A helical minibinder against a bacterial PTS EIIA domain

The starting design is a 79-residue minibinder that lays its second and third helices against the target, a bacterial PTS EIIA type-4 domain-containing protein.

Target sequence: MTGIILLTYGRIGYELLEAAGHIMNQSVEQIKVINVYDDPDTANILPGQIEKAIEQLISAGQCLILTDLRGCTHFNIARQFVEPPRVSLVSGLNLPMLLRVLHHRDENLVTLSHFAEEGGVMGISITSDAPTTEGRFL

Starting binder sequence: GDEELIRRLAELAARLAASISGGGGEVLLEIEDVLDEMEAAGMIDLFEAHEIRHYLAERYFRARRELRERERRRRRHHQ

Helix 2 offers mostly acidic side chains to the target's K32, Q49, K52 and Q56. Helix 3 runs from a patch around the target's Y14, past Y37, to the acidic loop carrying D39. Every structure and every effect on binding described here comes from computation, not experiment. Each mutant is built on and compared with the current lead, initially the starting design.

The first mutant changes E to A at position 39, a helix 2 residue with no persistent target contact. It ranks worse, and the model cannot place it reliably. No lost contact explains this.

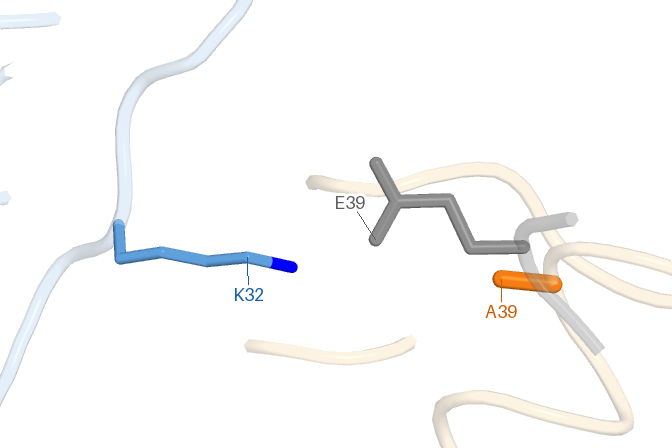
E to A at position 39 near the target's K32, with the old side chain gray, the new one orange and target residues blue. Dashes in these pictures mark polar contacts in a single prediction; the text follows the consensus of the predictions, so the two can differ.

Two helix 3 mutations follow: H to Q at position 54 and F to Y at position 61. The histidine rests on the target's R11 and hydrogen-bonds to Y37, while the phenylalanine lies against Y37 and D39. Predicted binding is far stronger, and this mutant becomes the current lead. Q54 touches the target's R11, Y14 and N35, hydrogen-bonding to N35, and Y61 keeps its predecessor's partners. The target's R11 trades a salt bridge with binder E51 for one with E58, and binder G25 loses its backbone hydrogen bond to D41. Amide pairing with N35 plausibly helps, but the two mutations cannot be credited separately.

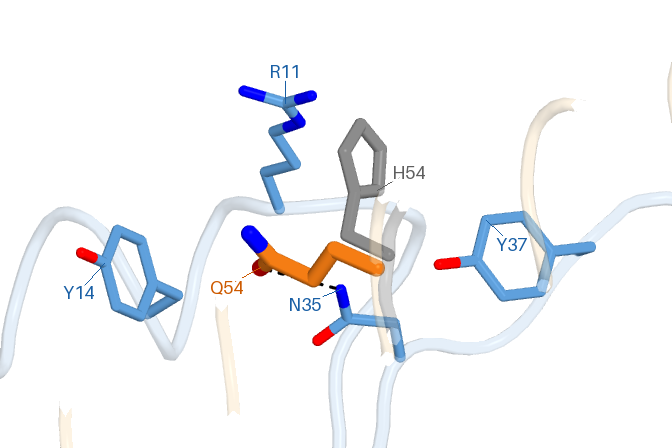
H to Q at position 54, with the target's R11, Y14, N35 and Y37.

Farther along helix 3, R to Y at position 64 accompanies R to H at position 68. Both arginines form salt bridges with the target's D39; R64 also pairs with D41, and R68 touches P40. The mutant ranks far worse, with no dependable binding geometry. Removing positive charge opposite an acidic loop is the likely cause.

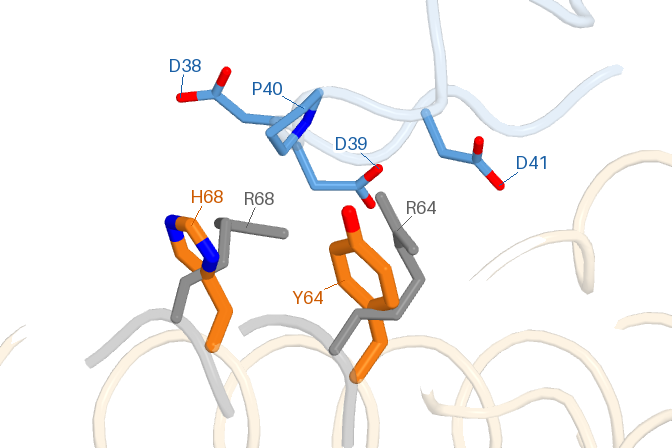
R to Y at position 64 and R to H at position 68, with the target's D38, D39, P40 and D41.

Another mutant combines E to I at position 51 with Y to S at position 61. The glutamate lies against the target's Y14 and hydrogen-bonds to it; the tyrosine covers Y37 and D39. The pair is predicted to impair binding severely, and the binder's placement becomes uncertain. Isoleucine cannot make that hydrogen bond and serine offers little packing surface, so either could be responsible.

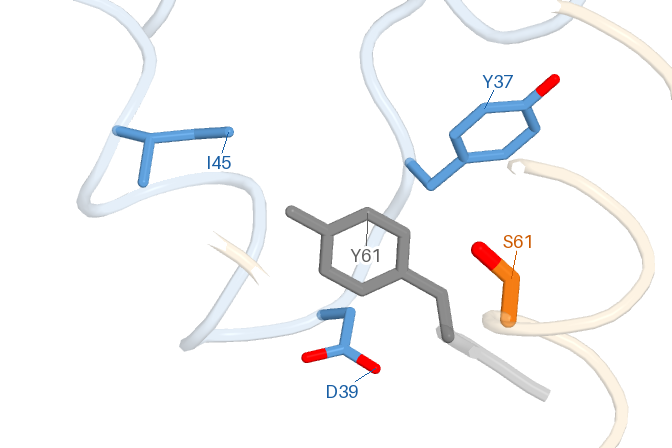
Y to S at position 61, with the target's Y37, D39 and I45.

Next comes A to M at position 57, where the binder's methyl group meets the target's Y37. Predicted binding is much weaker. Methionine still touches Y37, and binder L46 gains contact with V28, but Q54 no longer packs against the target's N35. The longer side chain may disturb how helix 3 sits.

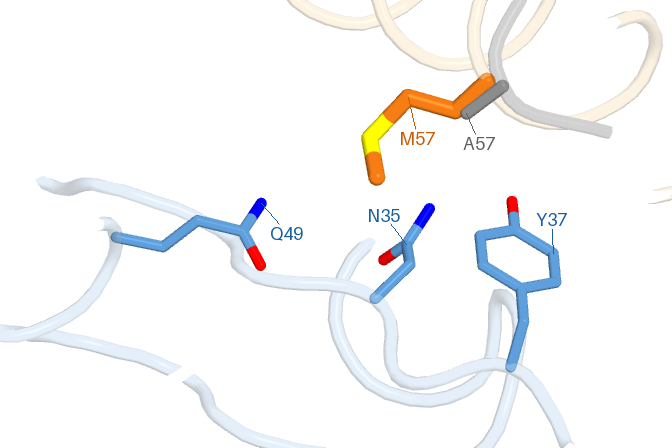
A to M at position 57, with the target's N35, Y37 and Q49.

E to D at position 32 is then paired with F to I at position 47. The glutamate, on helix 2, bonds to the target's Q49 and K52; the phenylalanine, on helix 3, spreads over Y14, L17, E18 and V28. This mutant ranks worse. Both replacements only graze the target, although binder R68 adds a hydrogen bond to the backbone of D38. Either shortened reach could account for the decline.

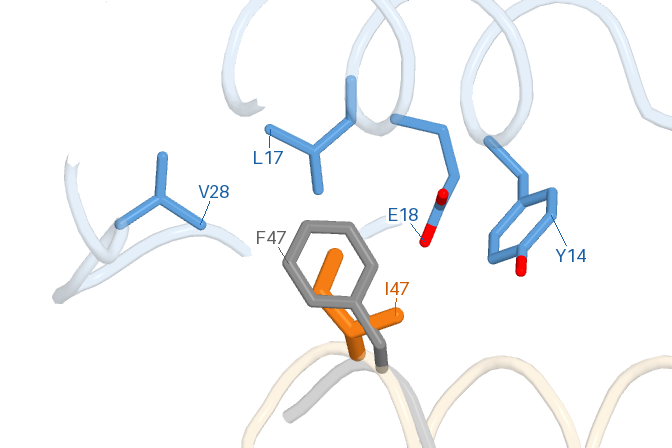
F to I at position 47, with the target's Y14, L17, E18 and V28.

With A to L at position 57, the alanine facing the target's Y37 is replaced again. The mutation is predicted to impair binding. Leucine reaches both N35 and Y37, and binder L46 and H50 gain contacts, but F47 loses the target's Y14 and Q54 its packing on N35. As with methionine, extra bulk seems to come at the expense of neighboring contacts.

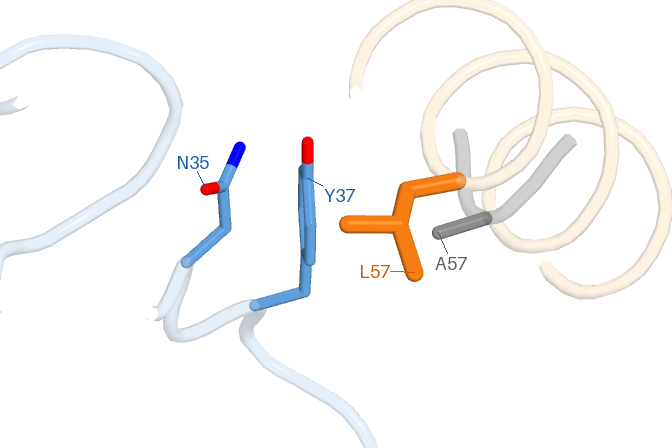
A to L at position 57, with the target's N35 and Y37.

The following mutant carries L to R at position 46 and R to Y at position 68. The leucine, on helix 3, brushes the target's L17, V28 and I31, while the arginine engages D39 and P40. It ranks far worse. R46 hydrogen-bonds to the backbone of the target's V28, but Y68 finds no lasting partner, and binder F47 and Q54 lose packing on L17 and N35, respectively. Both the missing salt bridge and a charge beside nonpolar residues may contribute.

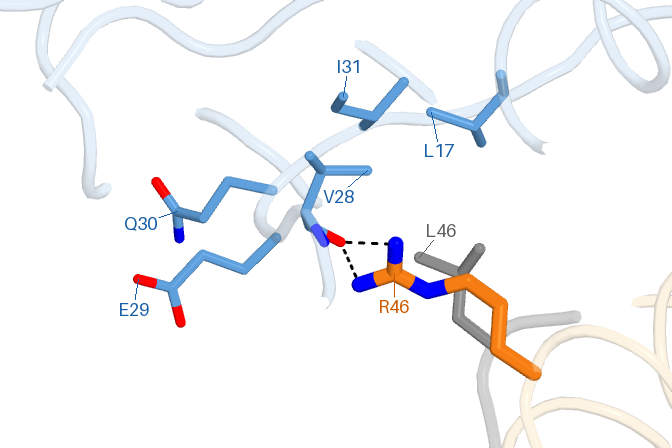
L to R at position 46, with the target's L17, V28, E29, Q30 and I31.

F to L at position 47 removes the ring lying across the target's Y14, L17, E18 and V28. Predicted binding is essentially unchanged, and the current lead stays. Leucine retains Y14 and L17. Binder L29 loses the target's Q49, but L46 picks up V28 and E29, perhaps compensating for the smaller side chain.

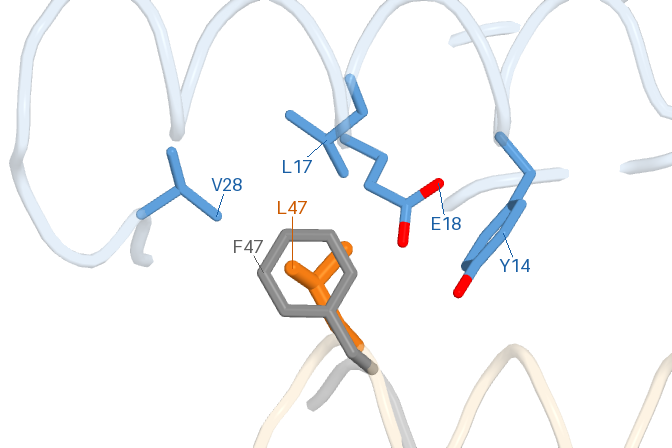
F to L at position 47, with the target's Y14, L17, E18 and V28.

A single mutation, R to L at position 64, replaces the arginine that bridges the target's D39 and D41. Predicted binding is far weaker, and no credible arrangement of the complex emerges. Leucine cannot pair with carboxylates, which suggests that the charge matters here even with binder R68 intact.

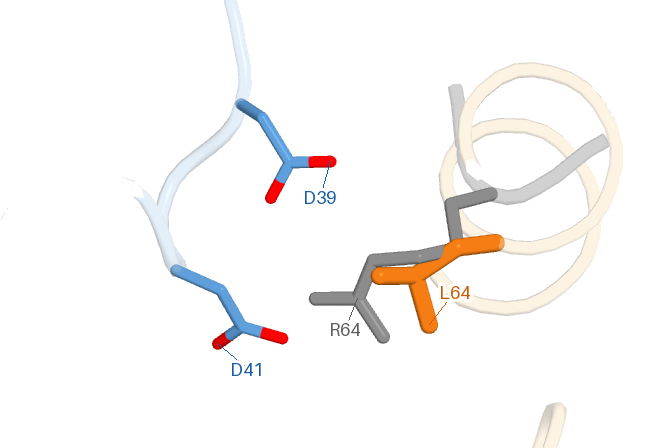
R to L at position 64, with the target's D39 and D41.

On helix 3, H to Q at position 50 alters a residue resting on the target's Y14 and V33. It is predicted to improve binding, and the mutant becomes the current lead. Glutamine keeps both contacts and adds a hydrogen bond to the target's N35, while binder E32 gains packing against Q49. The flexible amide probably reaches a partner that the ring could not.

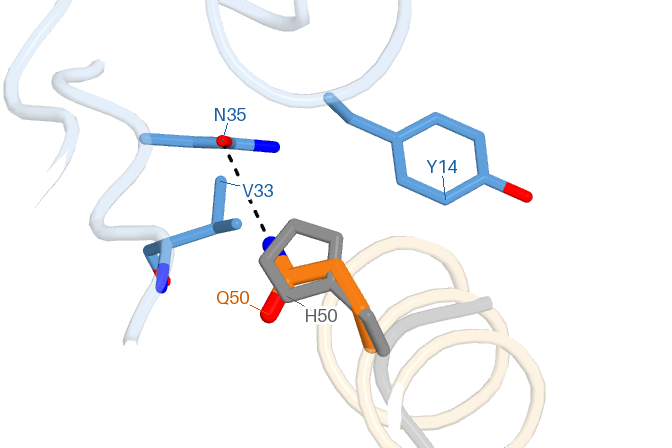
H to Q at position 50, with the target's Y14, V33 and N35.

E to D at position 32 now appears alone, shortening a glutamate that touches and hydrogen-bonds to the target's Q49. The mutant ranks better and takes over as the current lead. Aspartate only skims the target's Q49 and K52, so the contacts do not explain the gain. The result points to I47 as the liability in the earlier pair, although that mutant still had H50.

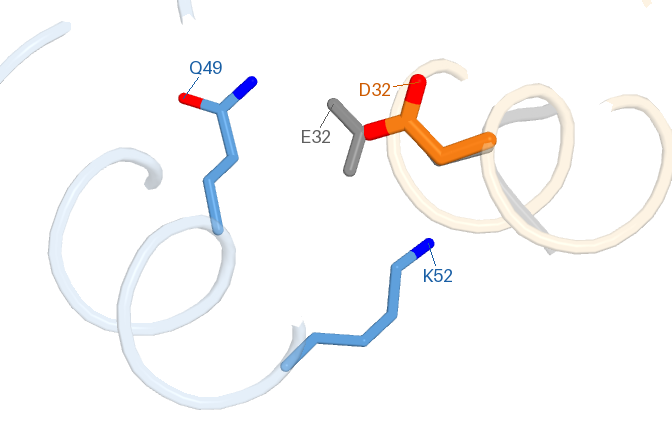
E to D at position 32, with the target's Q49 and K52.

E to W at position 51 replaces a glutamate that lies against and hydrogen-bonds to the target's Y14, close to the like-charged E18. Predicted binding is weaker. Tryptophan hardly meets Y14, so the lost interaction apparently outweighs any relief from repulsion.

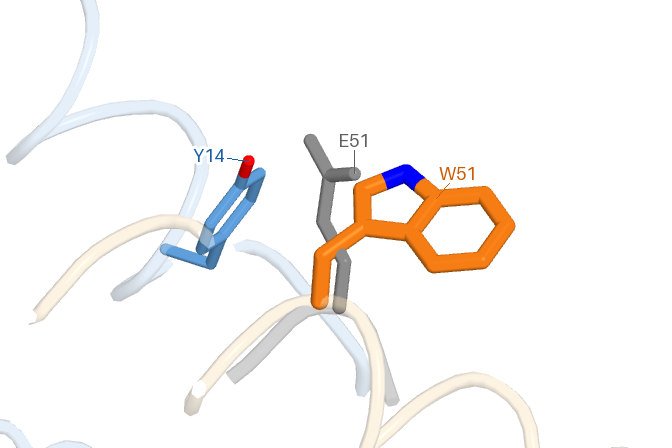
E to W at position 51, with the target's Y14.

In F to N at position 47, an amide takes the place of the ring covering the target's Y14, L17, E18 and V28. The mutant ranks far worse. Asparagine makes only glancing contact with Y14 and E18, and binder L46 loses the target's I31. A short polar group is probably poor cover for this largely nonpolar patch.

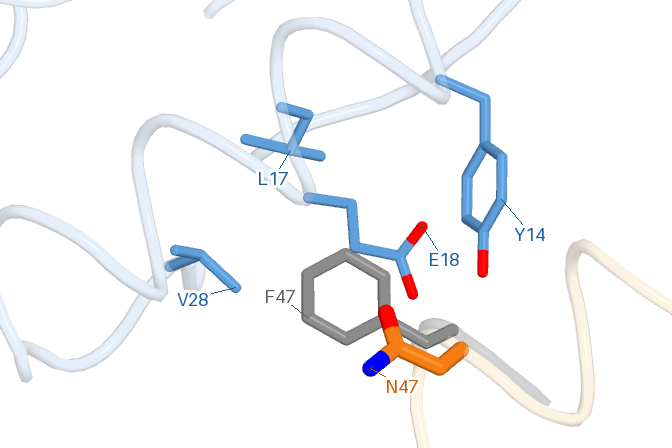
F to N at position 47, with the target's Y14, L17, E18 and V28.

Q to K at position 54 is combined with E to P at position 58. The glutamine contacts the target's R11, Y14 and N35; the glutamate pairs with R11 and touches Y37. These mutations are predicted to impair binding greatly, leaving the binder's position unresolved. Lysine brings positive charge near R11, and proline both removes a salt bridge and tends to break helices, so either may be at fault.

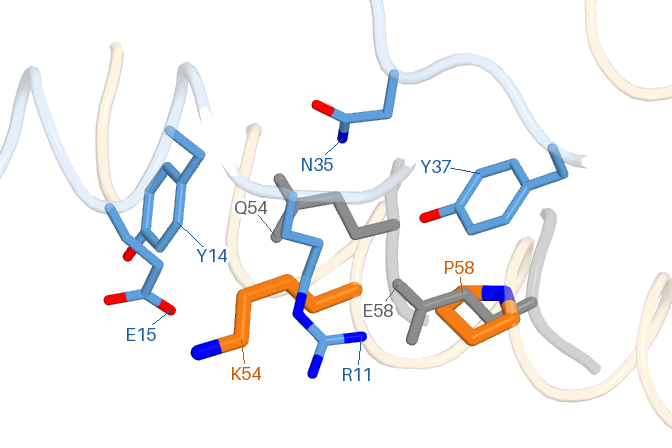
Q to K at position 54 and E to P at position 58, with the target's R11, Y14, E15, N35 and Y37.

L to F at position 46 enlarges a side chain that now leans on the target's I31. The mutant ranks about level and is not adopted. Phenylalanine extends to the target's L17 and V28, but binder D36 loses its salt bridge with K32, possibly offsetting the added packing.

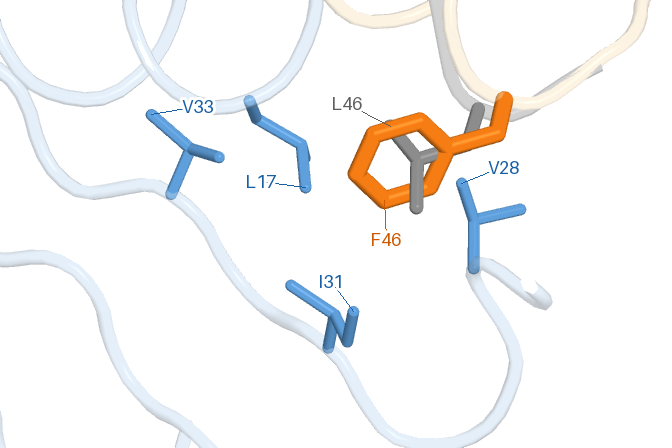
L to F at position 46, with the target's L17, V28, I31 and V33.

F to W at position 47 sets a larger ring opposite the same target partners, Y14, L17, E18 and V28. Predicted binding holds steady, and the current lead is retained. Tryptophan keeps all of them; binder E51 regains its salt bridge with R11, while L46 loses I31. The patch appears to accept extra bulk without rewarding it.

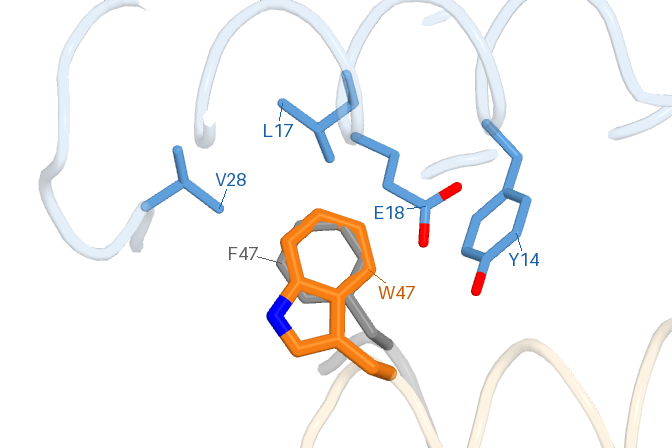
F to W at position 47, with the target's Y14, L17, E18 and V28.

The best design overall carries D32, Q50, Q54 and Y61. It ranks far better than the start, and its interface is predicted with confidence.

Final binder sequence: GDEELIRRLAELAARLAASISGGGGEVLLEIDDVLDEMEAAGMIDLFEAQEIRQYLAERYYRARRELRERERRRRRHHQ

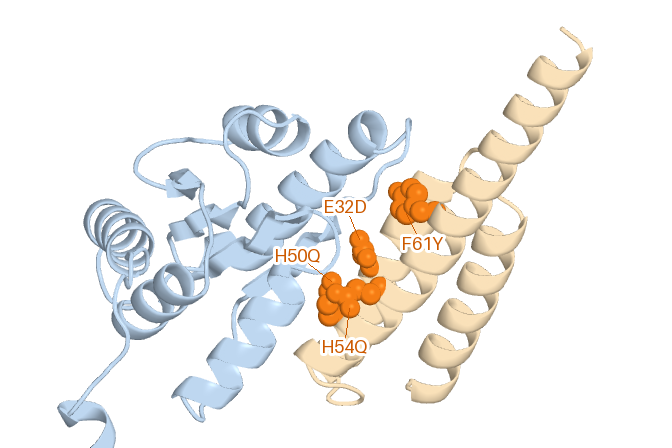
The final complex, with the target pale blue, the binder pale orange and the side chains that differ from the start as orange spheres.

Against this target, the predictions favor a helix 3 whose chemistry changes along its length. Position 47 needs a sizable hydrophobic residue over the target's Y14 and L17: F, L and W serve comparably, whereas N and probably I do not. Position 46 accepts L or F. The target's N35 is well met by glutamines at binder positions 50 and 54, with E51 addressing Y14 and E58 addressing R11. Opposite Y37, the models favor a small alanine at position 57 and an aromatic residue at 61, though Y61 was introduced only together with Q54. The target's acidic loop calls for arginine at position 64 and probably at 68. On helix 2, D33 and D36 complement the target's lysines, aspartate is preferred to glutamate at position 32, and E39 is worth keeping despite having no steady partner. The changes to avoid are added bulk at 57, tryptophan at 51, proline within helix 3 as a general precaution, and loss of positive charge facing the target's D39.